Side-chain variants of a minibinder against a helix-turn-helix protein

The target, a helix-turn-helix protein from Eubacteriales, presents a surface where aliphatic and aromatic side chains lie among charged ones. A binder has to cover the oily groups while leaving each charge either a partner or access to water.

Target sequence: MKKNILKSERVKNELTQKQVAERLGLSIGAYCDKENGKRKFTVREALLLEDIFNFNIREIFLTK

Starting minibinder, 88 residues: MEYKYRVINEKKNEEQAEDQKEFHDIMSEKLGLGVRIVLDKKKNRVYVYAPNEEEAEIVVGLAKYFIVLYKMFIGPPPSEDGIRVVKQ

Predicted structure:
């Protein structure tokens, strides 16, 4: 099985595909396709996912 | 407005360059940066013009963040080697 880092992060945060899809404004099917690599996330969607998964990289942009 | 710095982001293809322009548009608005962002489709480059060193450094950090974001959520990431700063 191929590892899916996005799926792993979603499960770590205890979120369903439905919950993430709703936050991105996507249908469940559209989100599923993107999570599985069949479709590309937009930059806007990727930034929203960063918020949902609470990545600390944002602090780099708030200093200085 | 006078721009003393130019941050150059060279990408392998037009799609990555377009994505990077969108990223800088969104983030400059969110952070209130006084930058000008230009996409050169022929060269697959994004130029970010900054008025001072502080904003140029923020833009470099954003360009590095874009690489991580792209790899994690979008697809094969652009190279960090394509990021350059030129003082004008």

All structures here are predicted, and each effect comes from a computed rating of the modelled interface, not from measurement. Mutations are always in the binder, and each trial modifies the template, meaning the best design so far.

Trial 1 makes Ile26Val and Phe73Gly. Ile26, in helix 1, rests on target Arg44 and Leu47, while Phe73, in helix 2, nestles among target Leu6, Ala46, Leu49, Glu50 and Phe55. The pair tends to worsen predicted binding. No reliable complex emerges, but both mutations remove nonpolar surface, a plausible cost.

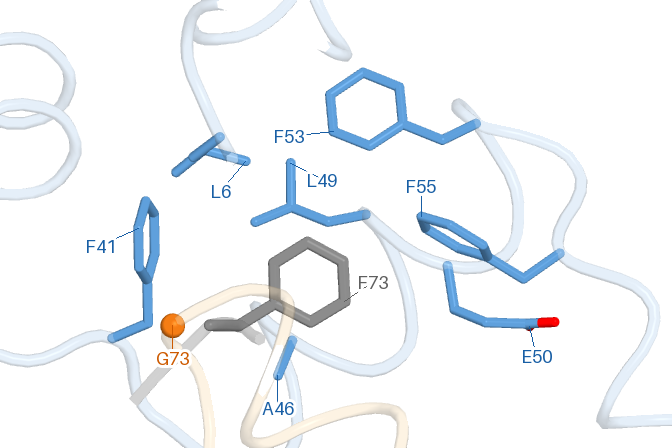
Phe73Gly, overlaid on the template's pose near target Leu6, Ala46, Leu49 and Phe55, with the old side chain gray, the new residue orange and target residues blue. In every panel, a dashed line is a polar contact in that particular model; a bond that most other predictions lack is treated as absent in the text.

Trial 2 combines Ile26Phe, over target Arg44 and Leu47, with Ile58Glu, at a helix 2 position lacking a regular partner. The predicted effect on binding is favorable, and the variant becomes the template. Phe26 lies against target Leu47 and Asp51, and Glu58 forms a salt bridge with target Arg58. Either the broader ring or the new charge pair could be responsible.

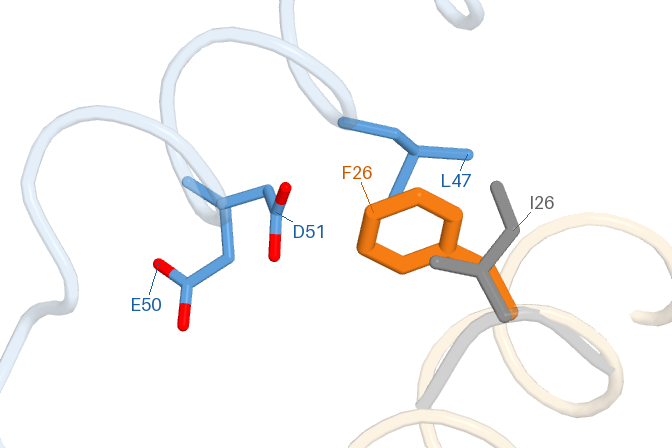
Ile26Phe beside target Leu47 and Asp51, with the old binder overlaid on the new pose.

Trial 3 makes Met27Asn, Tyr65Thr and Lys71Tyr. Met27 and Tyr65 both touch target Glu50 and Ile57, Tyr65 also reaches target Phe61, and Lys71 grazes target Lys2. Together the mutations give a severely compromised predicted affinity. The binder cannot be placed with confidence, perhaps because short polar side chains at 27 and 65 cover this patch poorly.

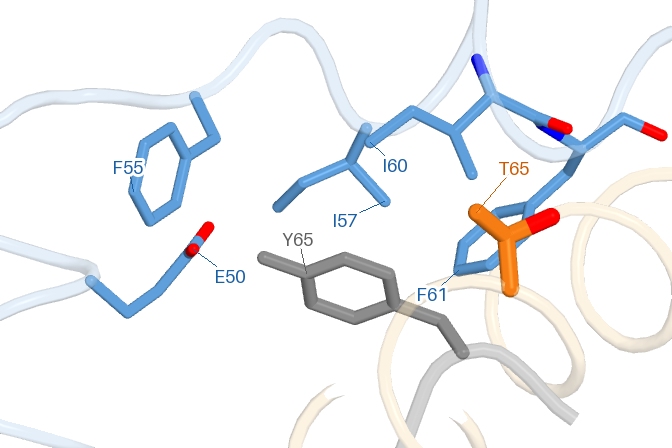
Tyr65Thr, overlaid on the template's pose near target Glu50, Ile57 and Phe61.

Trial 4 pairs Phe26Ile, next to target Leu47 and Asp51, with Lys71Ala, at the marginal contact with target Lys2. The variant is expected to bind about as well as the template, which stays. Ile26 returns to target Arg44 and Leu47. The ring therefore looks dispensable, suggesting that Glu58 mattered more in trial 2.

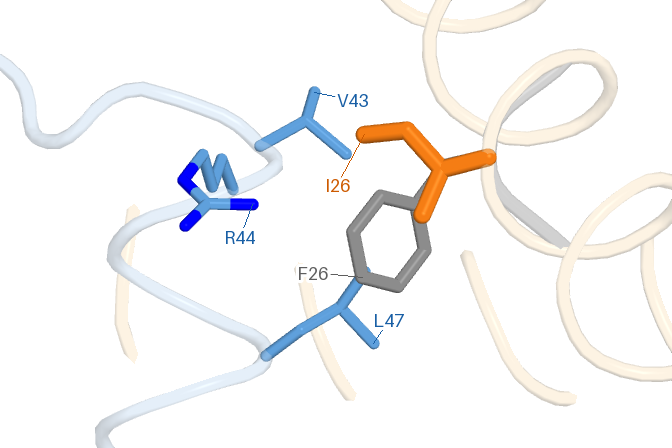
Phe26Ile beside target Arg44 and Leu47, with the old binder overlaid on the new pose.

Trial 5 repeats Phe26Ile and Lys71Ala and adds Lys11Met, at a loop position with no lasting target contact. Predicted affinity improves, and all three are carried forward. The pose shifts, with Ile26 again on target Arg44 and Leu47. Comparison with trial 4 points to Met11, yet it has no regular partner either, so contacts do not explain the gain.

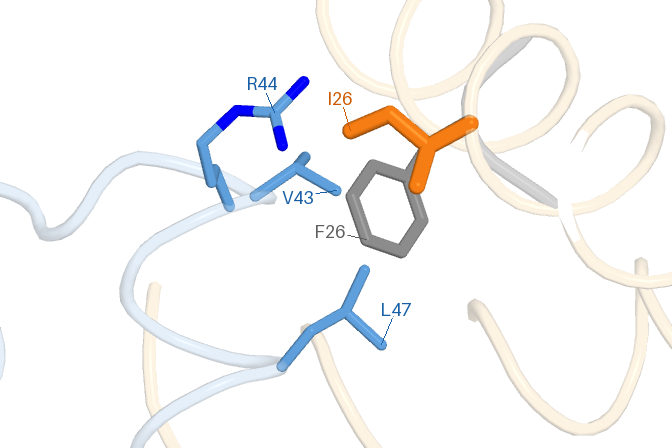
Phe26Ile near target Val43, Arg44 and Leu47, with the old binder overlaid on the new pose.

Trial 6 makes Phe23Ile, Leu62Arg and Met72Val. Phe23 touches target Val43, binder Leu62 meets the target's own Leu62, and Met72 covers target Phe55 and Ile57. Modelled binding gets much worse. Ile23 keeps its partner, but Arg62 and Val72 disengage. Adding charge at one hydrophobic contact and shortening another probably both cost packing.

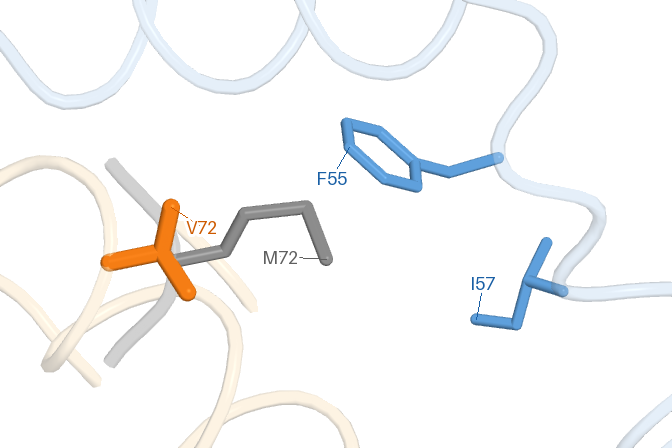
Met72Val beside target Phe55 and Ile57.

Trial 7 makes Glu58Asp and Leu69Ile. In the template, Glu58 hydrogen-bonds to target Thr63, and Leu69 sits on target Ala46 and Leu47. These mutations tend to weaken predicted binding. Asp58 only brushes target Leu62 and Lys64, and Ile69 contacts target Glu50 instead. Reach and branching seem to matter even when the chemical class is preserved.

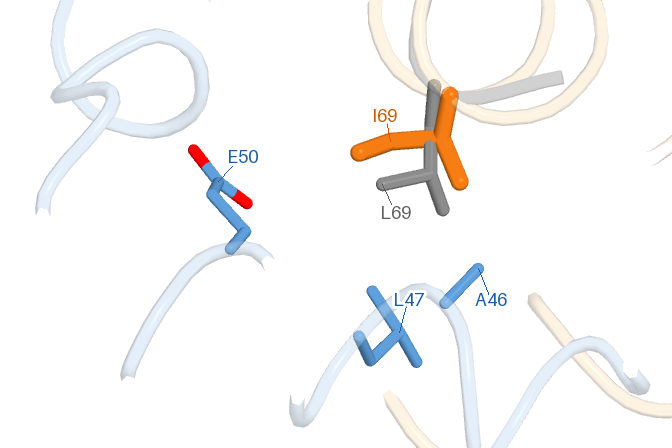
Leu69Ile near target Ala46, Leu47 and Glu50.

Trial 8 makes Leu62Phe, opposite target Leu62, and Tyr65Asp. Tyr65 spans target Leu47, Ile57, Arg58, Phe61 and Leu62 and hydrogen-bonds to target Glu50. The computed effect on binding is strongly unfavorable. Asp65 forms a salt bridge with target Arg58, which Phe62 just skims. That ion pair is probably poor compensation for the tyrosine's broad packing, though Phe62 may share the blame.

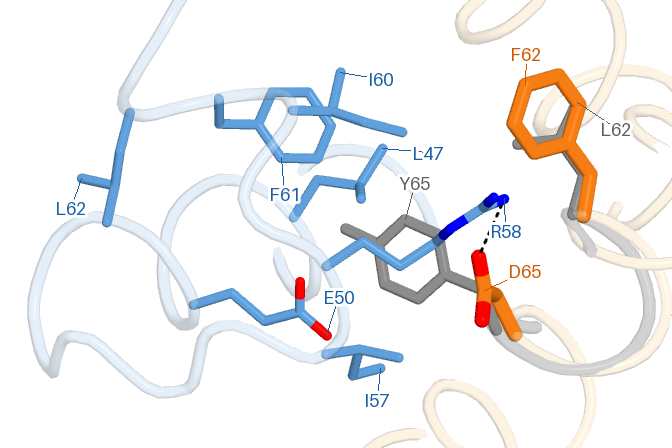
Tyr65Asp and Leu62Phe near target Glu50, Ile57, Arg58, Phe61 and Leu62.

Trial 9 makes Phe23His alone, where the old ring touches target Val43. Introduced into the binder, it gives an improved predicted affinity and joins the template. His23 touches both target Val43 and Leu47. The smaller, more polar ring may settle more easily between them in this pose.

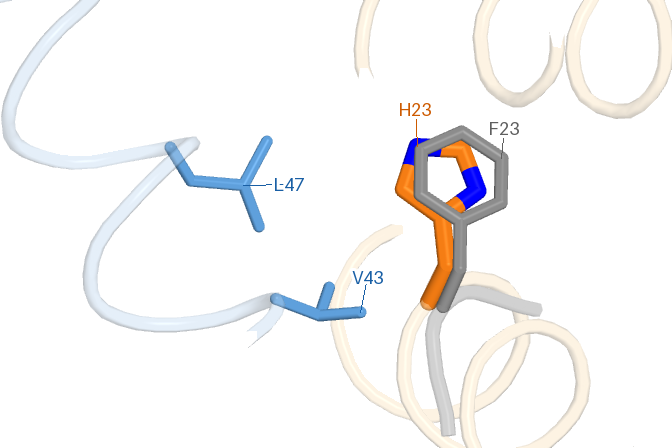
Phe23His beside target Val43 and Leu47.

Trial 10 makes His23Arg, Ile26Leu and Tyr65His. His23 and Ile26 together cover target Val43, Arg44 and Leu47, while the broadly packed Tyr65 hydrogen-bonds to target Glu50 and Arg58. The variant is expected to bind far less tightly than the template. Its placement is uncertain. Histidine may be too short to replace Tyr65, and Arg23 would bring charge to a nonpolar patch.

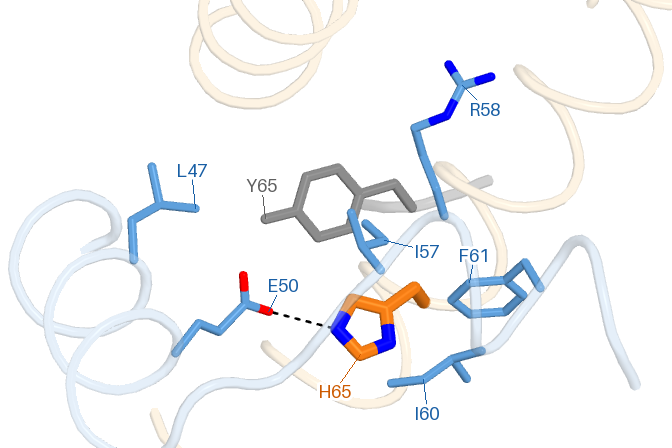
Tyr65His near target Glu50, Ile57, Arg58 and Phe61.

Trial 11 makes Leu31Glu in helix 1, where the leucine lightly touches target Leu62. Predicted affinity declines sharply, and no dependable pose results. So faint a contact cannot explain the loss; the charge may instead disturb the binder's own packing.

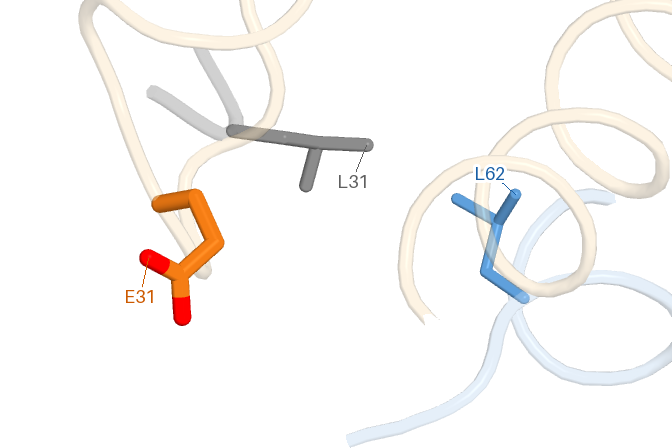
Leu31Glu, overlaid on the template's pose near target Leu62.

Trial 12 makes His23Val, over target Val43 and Leu47, and Lys64Phe, against target Phe61. Here, modelled binding gets worse. Phe64 keeps the same neighbor, but both Val23 and binder Met27 lose target Leu47. Reduced coverage of that leucine is one possible cause.

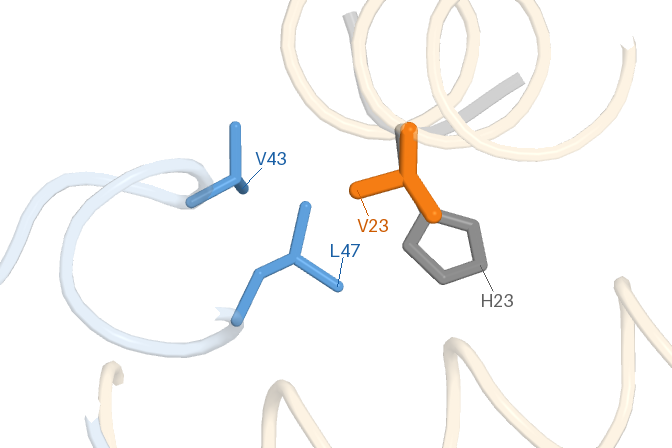
His23Val beside target Val43 and Leu47.

Trial 13 makes Val59Ile, Lys64Glu and Ile74Leu, all in helix 2. Val59 has no regular target partner, Lys64 leans on target Phe61, and Ile74 touches target Lys40, Val43 and Ala46. The set tends to worsen predicted binding greatly. Ile59 stays unengaged, Glu64 retains its partner, Leu74 loses target Ala46, and binder Glu58 loses its hydrogen bond to target Thr63. These modest changes leave the size of the drop unexplained.

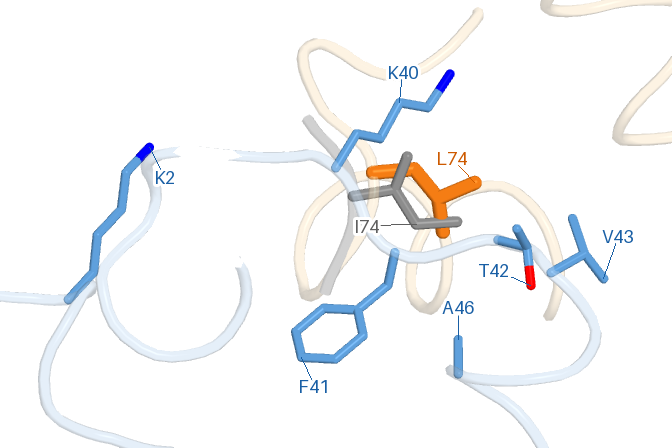
Ile74Leu near target Lys40, Val43 and Ala46.

Trial 14 makes Glu15Asp, His23Leu and Val68Phe. Glu15 forms a salt bridge with target Lys40, His23 covers target Val43 and Leu47, and Val68 meets target Ile57 and Phe61. The predicted effect on binding is very unfavorable. Leu23 and Phe68 keep those partners, whereas Asp15 loses the bridge. Aspartate's shorter reach may contribute, as may crowding by Phe68.

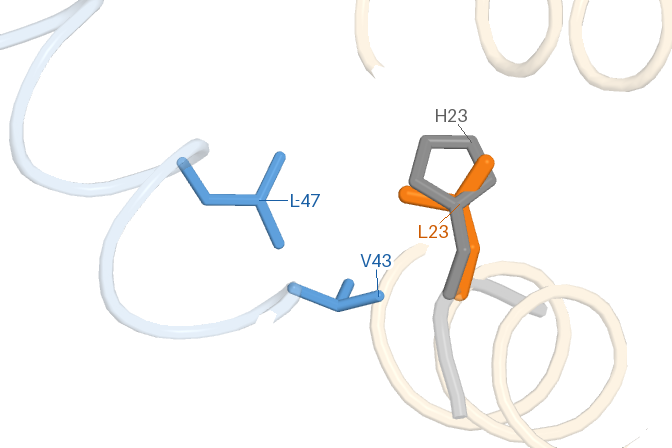
His23Leu beside target Val43 and Leu47.

Trial 15 makes Asp19Trp, His23Phe and Lys30Glu along helix 1. Asp19 touches target Val43, His23 touches target Val43 and Leu47, and Lys30 lies near the like-charged target Arg58. The mutations give an improved predicted affinity, and all enter the template. Trp19 spreads over target Thr42, Val43 and Ala46 and hydrogen-bonds to the backbone of target Phe41. Glu30 pairs with target Arg58, and Phe23 retains only target Val43. Added burial and a repulsion turned into attraction probably outweigh giving up the histidine.

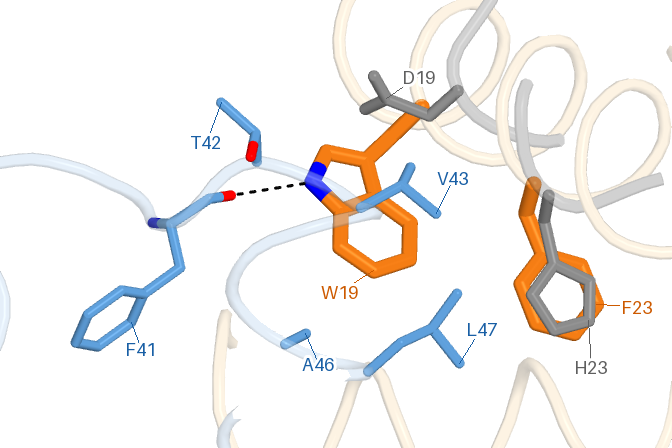
Asp19Trp and His23Phe near target Phe41, Thr42, Val43, Ala46 and Leu47.

Trial 16 makes Met27Tyr, on target Leu47, and Phe73Ile, in the pocket lined by target Leu6, Ala46, Leu49, Glu50, Phe53 and Phe55. The variant is predicted to bind less tightly than the template. Ile73 gains target Phe41 but loses Glu50 and Phe53. Tyr27 hydrogen-bonds to target Arg58, whose bridge to binder Glu30 disappears. An underfilled pocket and competition for the arginine are both plausible.

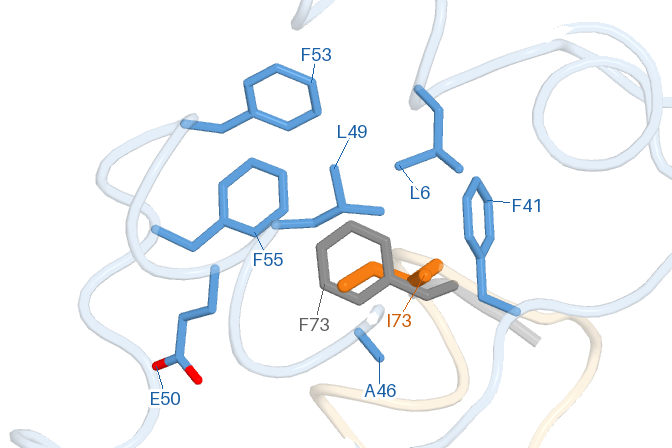
Phe73Ile among target Leu6, Phe41, Leu49, Phe53 and Phe55.

Trial 17 makes Trp19His, Lys64Phe and Ile74Leu. Trp19 engages target Phe41, Thr42, Val43 and Ala46, Lys64 meets target Phe61, and Ile74 touches target Lys40 and Phe41. Computed affinity declines steeply. His19 keeps only target Val43, Leu74 loses target Lys40, and Phe64 stays on its neighbor. Losing the indole's packing and hydrogen bond probably hurts, although both other mutations also appeared in earlier unfavorable variants.

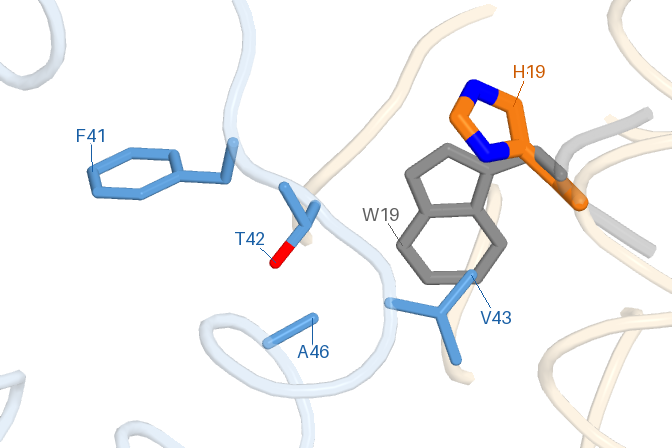
Trp19His near target Phe41, Thr42, Val43 and Ala46.

Trial 18 makes Trp19Asn, at that same indole site, along with Glu22Ile, beside target Val43, and Leu69Trp, on target Ala46 and Leu47. Predicted binding to the target gets far worse. Without a trustworthy pose the cause is uncertain, but asparagine offers much less surface, and Trp69 may not fit the leucine's space.

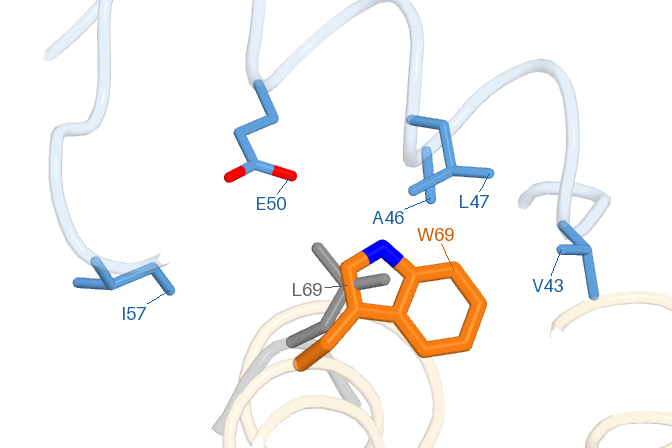
Leu69Trp near target Ala46, Leu47 and Glu50.

The best design overall comes from trial 15 and is predicted to bind far better than the start. It differs by Lys11Met, Asp19Trp, Lys30Glu, Ile58Glu and Lys71Ala.

Final sequence: MEYKYRVINEMKNEEQAEWQKEFHDIMSEELGLGVRIVLDKKKNRVYVYAPNEEEAEEVVGLAKYFIVLYAMFIGPPPSEDGIRVVKQ

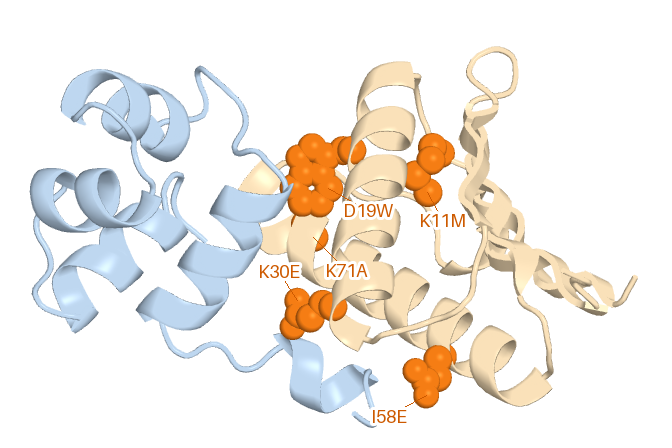
The final complex, with the target pale blue, the binder pale orange and side chains that differ from the start as orange spheres.

The predictions favor a hydrophobic center supplied by binder helix 2. Tyr65 lays a ring across target Ile57 and Phe61 while hydrogen-bonding to target Glu50, and Phe73 fills the pocket by target Leu6, Leu49 and Phe55. Binder Leu62, Val68, Leu69, Met72 and Ile74 complete the surface with nonpolar side chains of suitable length and branching.

On helix 1, they favor a large ring that can donate a hydrogen bond at 19, a ring at 23 (histidine did better in the direct comparison), and isoleucine or phenylalanine at 26. At the rim, binder Glu30 and Glu58 complement target Arg58 and Lys64. Because most mutations came in groups, these preferences are largely inferred. The changes to avoid are shrinking the aromatics at binder positions 19, 65 and 73, shortening the acids at 15 and 58, enlarging 68 or 69, and placing charge on the leucine positions 31 and 62.